Redesigning a nanobody against a WYL domain-containing protein

An aspartate sits on a strand of the target, with a greasy leucine and isoleucine just before it and an arginine just after. This stretch lies at the heart of our site on a WYL domain-containing protein from an Acidobacteriota bacterium. Nothing here is measured in a laboratory: structures and binding effects alike are computed predictions.

Target sequence: MRSGARACRDSTMREKFRESRRYSVTMRLEPRLAEDFMSWRAAKLIDRADEWITLQAEFEDEEQACFAIMGMSARAEVIEPASLRERVRAGAAAVMARYGAAT

Starting nanobody: QVQLQESGGGLVQPGGSLRLSCAASGSLSSDNARGWYRQTPGNQRELVATIADNGSTIYADSLKGRFTISRENAENTVYLQMNSLKPEDTAIYYCKYVEVVEGGDLEDYWGQGTQVTVSS

Predicted structure:
């Protein structure tokens, strides 16, 4: 099992070498956050359900995507790719472990 | 005012196929998504598939591989090809369009629904 923070960091140098490539992520976002993406980033609307907006966004690479999505916390959920979804899940678990179990 | 009209529903035997169509009348922004939901009695509408203006798609996990969504922009139409139909696919299928409108808000449009019945 890999820590999420380490998993994100491990891909950084190789992903920078491929800066021209686009990394597409499908994710569900709360409405205000989705508006920011649609205003400031290239994003494509996919659906709206239960107040949340599903969109496809382009990132420079997987590392940038992982970092950004972790920063959105529970206001974003990765749908695809499955590998990124798992990296975000593992990262969140590692953060929880760092802050310790409730006492 | 955008209005949606579904067609292509009906009765089919298990293992059969149907193709649903939905055409929009009226003016849509170029930034719109189209999709299909379905509903059985006593349940909430559930996602079947959606397709963005760039062709990106999402499918409900249980339907992946059997259903294919596509769109035709020149005619403001979305299609759902349903293969290997099973009795549990029996439902009212609703077309849905979502567009980005001026100011960045979203507008949802729903069709009236078309019945798909899978039984022998």
């Amino acid at each position: 099992m890999r820590s999420g923070a380490r998993a994100c960091r491990d891909s950084t140098m190789r992903e920078k070498f491929r800066e021209s490539r686009r990394y597409s992520v499908t994710m569900r976002l709360e409405p205000r956050l989705a508006e920011d993406f649609m205003s400031w980033r290239a994003a494509k609307l996919i659906d709206r359900a239960d107040e949340w907006i599903t969109l496809q966004a382009e990132f420079e690479d997987e590392e940038q995507a992982c970092f950004a999505i972790m920063g959105m916390s529970a206001r974003a959920e990765v749908i695809e790719p499955a590998s990124l979804r798992e990296r975000v899940r593992a990262g969140a678990a590692a953060v929880m472990a760092r802050y310790g179990a409730a006492t | 005012q955008v209005q949606l009209q579904e067609s292509g529903g009906g009765l089919v035997q298990p293992g059969g196929s149907l193709r649903l169509s939905c055409a929009a009348s009226g003016s849509l922004s170029s930034d719109n998504a189209r999709g299909w939901y379905r509903q059985t009695p006593g349940n909430q509408r559930e996602l079947v598939a959606t397709i963005a203006d760039n062709g990106s798609t999402i499918y409900a996990d249980s339907l992946k591989g059997r259903f294919t969504i596509s769109r035709e922009n020149a005619e403001n139409t979305v299609y759902l090809q349903m293969n290997s139909l099973k009795p549990e696919d029996t439902a009212i299928y609703y077309c849905k369009y979502v567009e980005v409108v001026e100011g960045g808000d979203l507008e949802d449009y729903w069709g009236q629904g078309t019945q798909v019945t899978v039984s022998s």

Numbering runs sequentially along each chain and follows no antibody scheme. Substitutions always belong to the binder, and each round starts from the best design so far, called the reference.

1. What do E99Q and L106V, both in CDR3, do to predicted affinity? They raise it, and this variant becomes the reference. V106 keeps the leucine's packing on target L45, R48 and I53 and its backbone hydrogen bond to R48. Position 99 still only grazes L45, while binder V98 gains contact with target D47. A smaller side chain evidently suffices at 106, but neither substitution can claim the gain alone.

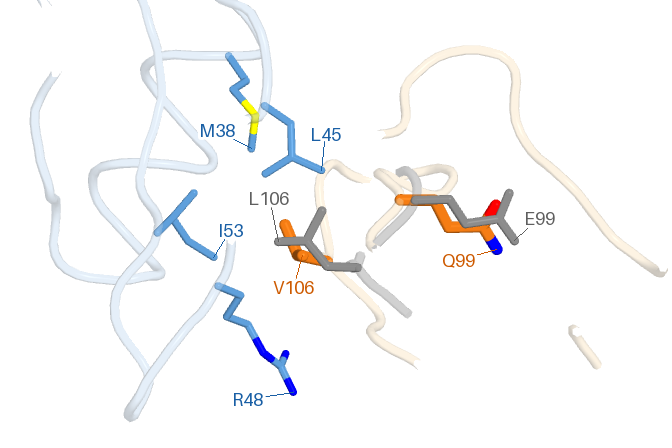
L106V and E99Q near target M38, L45, R48 and I53, with old side chains gray, new ones orange and target residues blue. These views use one predicted model apiece and draw its polar contacts as dashes; only those that persist from model to model count as bonds in the text.

2. Could D53S and I58V, in CDR2, cost the binder some grip? No, the predicted grip stays about the same, and the reference stands. Serine gives up the salt bridge to target K44, valine keeps target I46 but loses T26, and binder V100 leaves target L45. That salt bridge seems dispensable here.

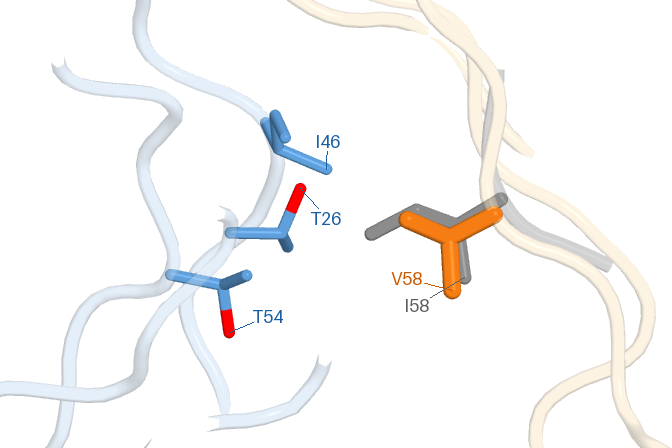
I58V beside target T26, I46 and T54.

3. Which way does affinity shift with D31Y in CDR1 and D53N and S56G in CDR2? Sharply downward, the prediction says. In the reference, D31 brushes target L45, D53 pairs with target K44, and S56 hydrogen-bonds to target Q56. The variant has no reliable pose to inspect. Since round 2 tolerates losing the charge at 53, the bulky tyrosine or flexible glycine may matter more.

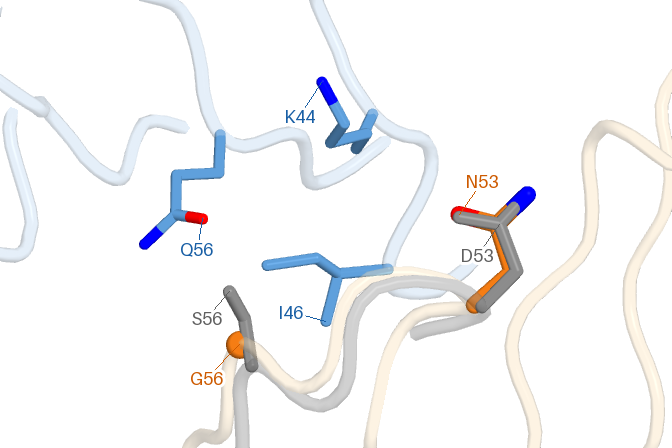
S56G and D53N near target K44, I46 and Q56.

4. Does a variant with D53G in CDR2 and V98I and V100I in CDR3 lose affinity? Yes, the predicted loss is large. Both valines rest on target L45, and V98 also on D47. Isoleucines might crowd that fit, or glycine might loosen CDR2, but without a trustworthy pose we cannot tell.

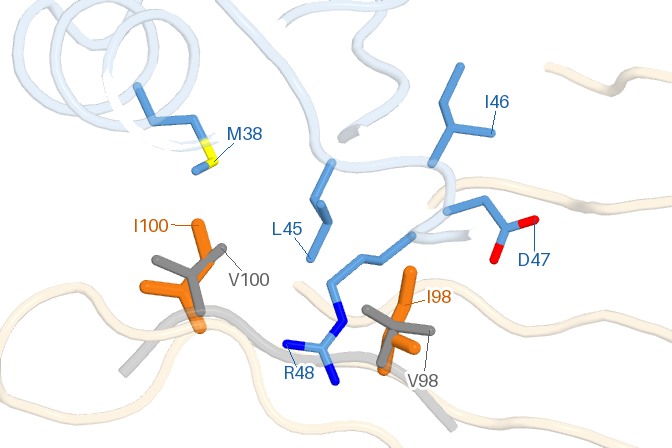
V98I and V100I near target M38, L45, I46, D47 and R48.

5. With S56Q and I58V in CDR2, in which direction does binding move? Neither, to any clear degree in the prediction, so we keep the reference. The binder's new glutamine retains the hydrogen bond to target Q56 and packs against it and I46. Framework K64 picks up a salt bridge to target E80, but V58 again loses T26. Gains and losses may cancel.

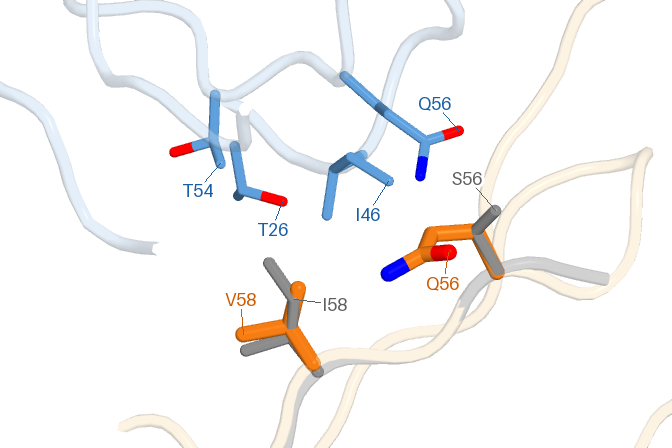
S56Q and I58V near target T26, I46, T54 and Q56.

6. What happens to affinity with D53E and S56D in CDR2 and K96L in CDR3? Predicted affinity falls steeply, and no convincing pose emerges. In the reference, K96 forms a salt bridge with target D47 and hydrogen-bonds to the backbone of R48. Leucine can do neither, which makes it a suspect, though the CDR2 substitutions may contribute.

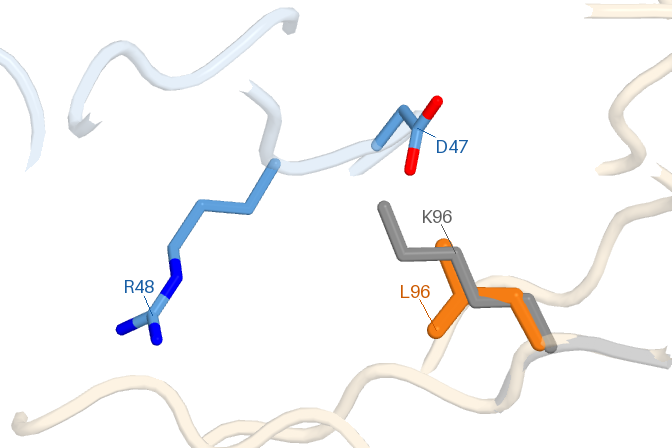
K96L overlaid on the reference pose, beside target D47 and R48.

7. Might D53M in CDR2 and D108S in CDR3 weaken the grip? Yes, the modelled grip loosens greatly, leaving the pose uncertain. The aspartates form salt bridges with target K44 and R48 respectively. Given round 2, the bridge to R48 looks the costlier loss, although methionine could bring its own trouble.

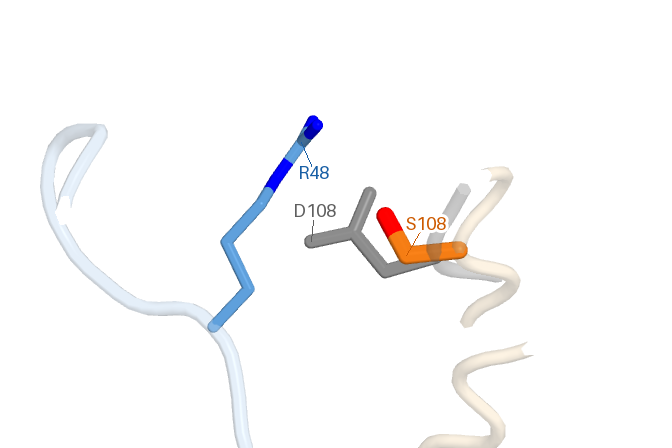
D108S overlaid on the reference pose, beside target R48.

8. Can you call the direction for T50K and N54E, both in CDR2? Downward; affinity likely drops a long way. K50 makes a salt bridge with target D47, and E54 packs on target K44 as the asparagine does. Yet binder Y37 loses its packing on D47, D53 its bridge to K44, and I58 its contact with target T26. A long lysine may disturb more than its charge repays.

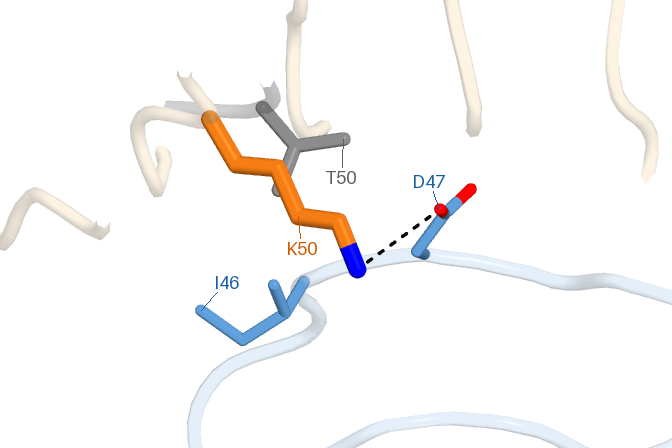
T50K beside target I46 and D47.

9. Is affinity lost with A52V in CDR2 and G103L in CDR3? Yes, it is predicted to fall. V52 presses on target K44 and I46, where alanine only skims L45 and I46, and L103 just reaches target E35. Meanwhile binder Y37 and T50 lose packing on target D47, and I58 on T26. The extra bulk may wedge the surfaces apart.

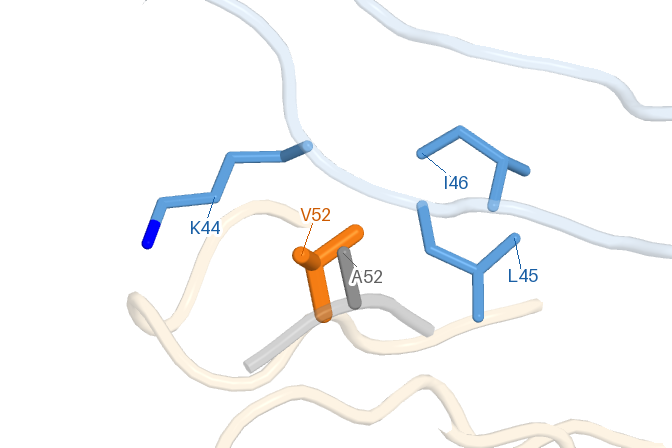
A52V beside target K44, L45 and I46.

10. For D53T in CDR2 with G104S in CDR3, where does binding go? There is no clear predicted change, and the reference stays. T53 lets go of target K44, S104 settles against E35 on the target's helix, and binder I58 loses target T26. Again the charge at 53 appears optional.

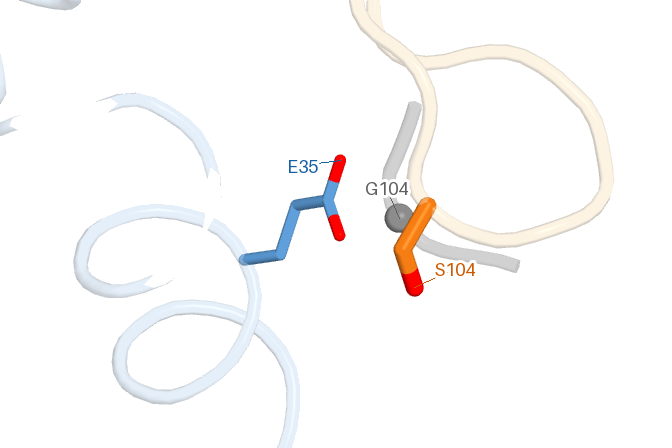
G104S beside target E35.

11. What do N32H in CDR1 and V98P in CDR3 do to affinity? They lower it drastically in the prediction, with no dependable pose. N32 has only glancing contact with target L45, whereas V98 packs on L45 and D47. Proline restricts the backbone and removes its amide hydrogen, so it may distort CDR3, though histidine is not cleared.

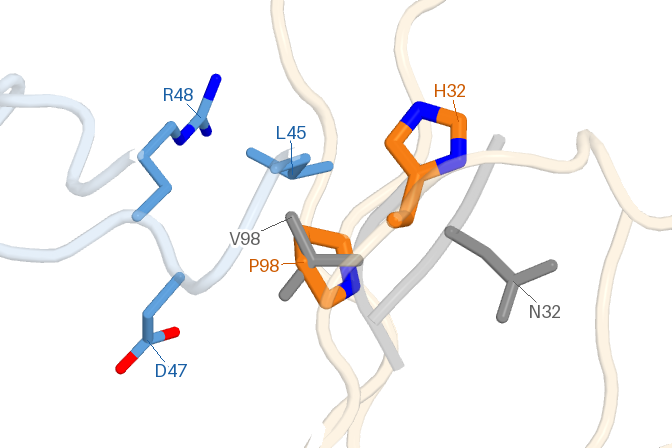
V98P and N32H overlaid on the reference pose, near target L45, D47 and R48.

12. Could S56W and I58L in CDR2, with E102R in CDR3, cost some grip? No, the predicted grip tightens, giving a new reference. Serine offers a hydrogen bond to target Q56; tryptophan instead spreads over target S24, I46 and Q56 and hydrogen-bonds to T26. L58 keeps T26 and I46 and adds target E80, while position 102 makes no lasting contact either way. A broad ring with a hydrogen-bond donor plausibly suits this partly polar sheet.

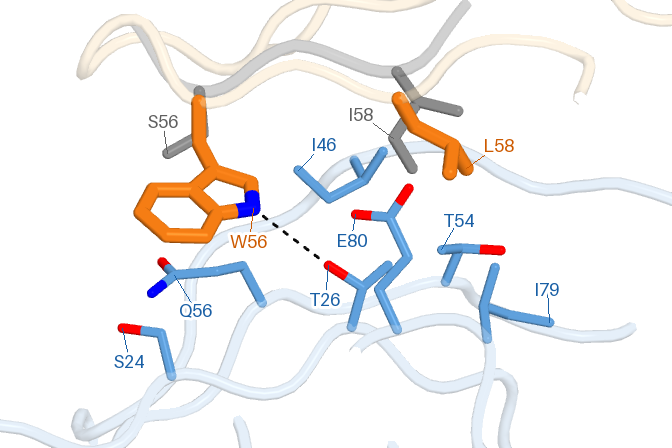
I58L and S56W near target S24, T26, I46, T54, Q56, I79 and E80.

13. Which way do W56S and L58R, in CDR2, shift affinity? Downward; affinity likely drops. S56 makes no stable contact, and R58 only skirts target T26, I46 and I79. R102 is still present, which suggests that the packing at 56 and 58 matters, without separating the two.

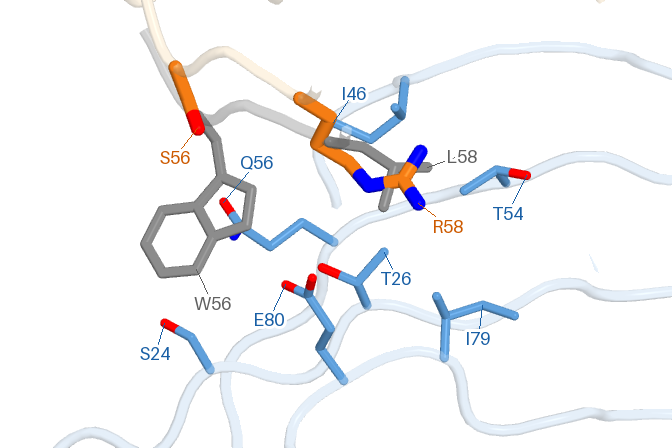
L58R and W56S near target S24, T26, I46, T54, Q56, I79 and E80.

14. Does the variant with R34M in CDR1 and V100L in CDR3 lose affinity? No, it gains predicted affinity and becomes the reference. Position 100 trades target L45 for M38 on the helix, a natural hydrophobic partner for the longer leucine. Binder T50 shifts from target D47 to I46, packing on it and hydrogen-bonding to its backbone. Position 34 has no sustained target contact, so any contribution from it is presumably indirect.

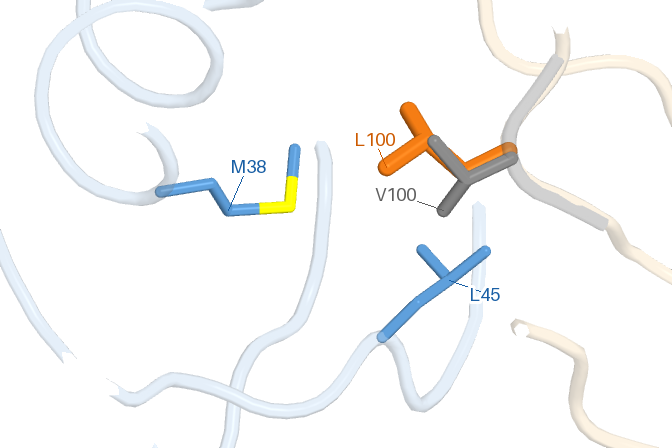
V100L beside target M38 and L45.

15. With K96E and G103N in CDR3, which way does binding change? Downward: predicted binding deteriorates badly, and no credible pose remains. G103 is only a fringe contact for target E35, but glutamate at 96 would confront target D47 with a like charge. Together with round 6, this points to the lysine's importance.

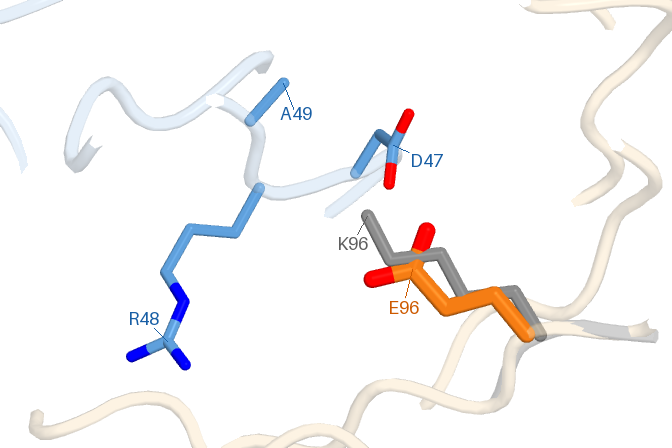
K96E overlaid on the reference pose, near target D47, R48 and A49.

16. What do N32F and A33L, in CDR1, do to affinity? They cut predicted affinity severely, and the pose is unresolved. In the reference, N32 grazes target L45 and A33 already packs on I46. There may be no room for larger side chains, however hydrophobic.

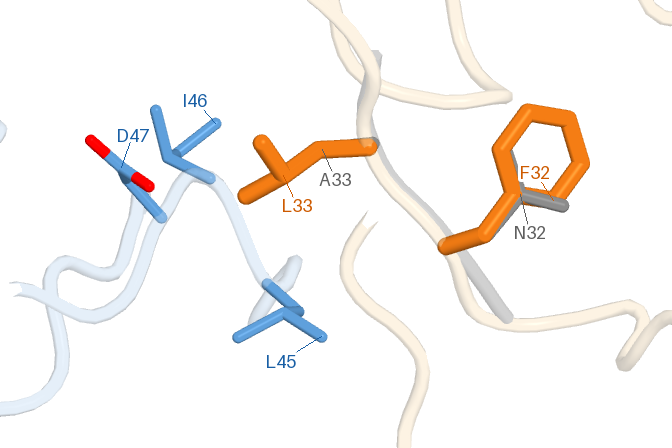
A33L and N32F overlaid on the reference pose, near target L45, I46 and D47.

17. Could T50F, A52W and D53Y, all in CDR2, loosen the grip? Yes, the computed grip is far weaker, with no reliable pose. Phenylalanine cannot reproduce the T50 side chain's hydrogen bonding, and tyrosine cannot form a salt bridge with target K44. Crowding near target I46 is a reasonable guess, consistent with rounds 8 and 9.

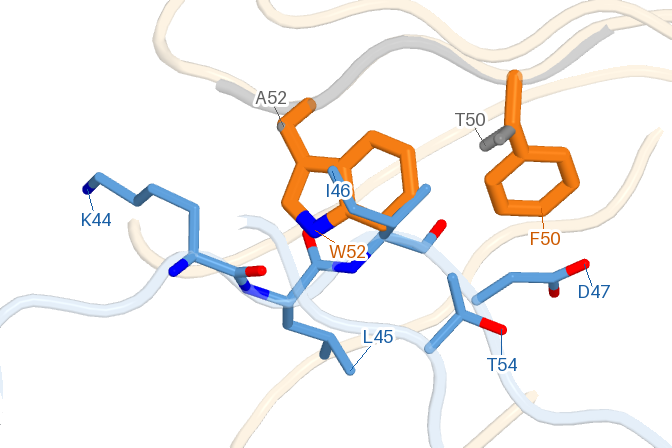
A52W and T50F overlaid on the reference pose, near target K44, L45, I46, D47 and T54.

18. In which direction do D31M in CDR1, D53E in CDR2 and Q99R in CDR3 move affinity? Downward; affinity likely drops substantially. E53 keeps the salt bridge to target K44, while M31 and R99 touch the target only lightly. Binder T50 slips from target I46 back to D47, and W56 loses target S24. These modest shifts do not explain so large a fall.

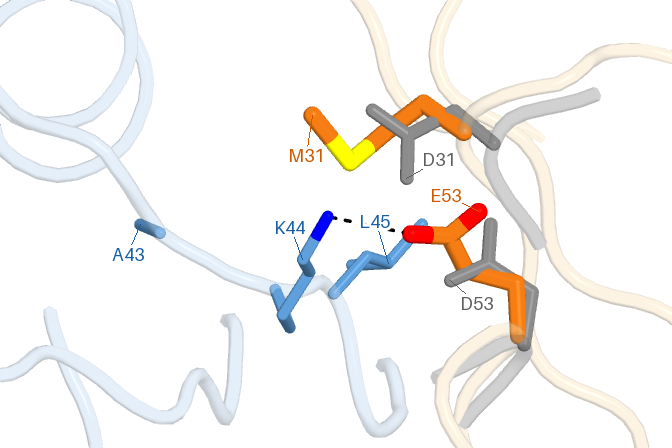
D31M and D53E near target A43, K44 and L45.

The best design overall comes from round 14 and carries R34M, S56W, I58L, E99Q, V100L, E102R and L106V. It is predicted to bind far better than the start, with moderate confidence in the modelled interface.

Final nanobody: QVQLQESGGGLVQPGGSLRLSCAASGSLSSDNAMGWYRQTPGNQRELVATIADNGWTLYADSLKGRFTISRENAENTVYLQMNSLKPEDTAIYYCKYVQLVRGGDVEDYWGQGTQVTVSS

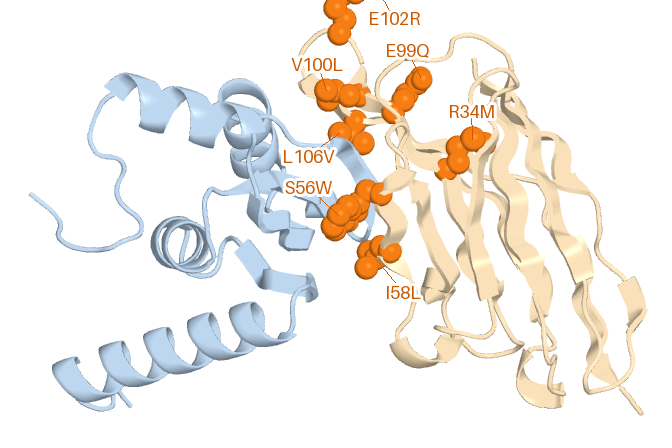
The final complex, with the target pale blue, the binder pale orange and side chains that differ from the start as orange spheres.

So what does this target want? The predictions favor a binder that embraces its K44 to R48 strand. Binder K96 and Y37 meet target D47, and binder D108 answers R48 with a negative charge. Hydrophobic V98 and V106 cover target L45, while L100 reaches M38. On the sheet, they favor a large aromatic at binder 56 and leucine at 58, both packing on target I46. The salt bridge from binder 53 to target K44 appears negotiable.

The predictions argue against removing the charges at binder 96 and 108, placing proline at 98, or enlarging the small residues at 33, 50 and 52. Because substitutions are tested in groups, each of these preferences remains an inference.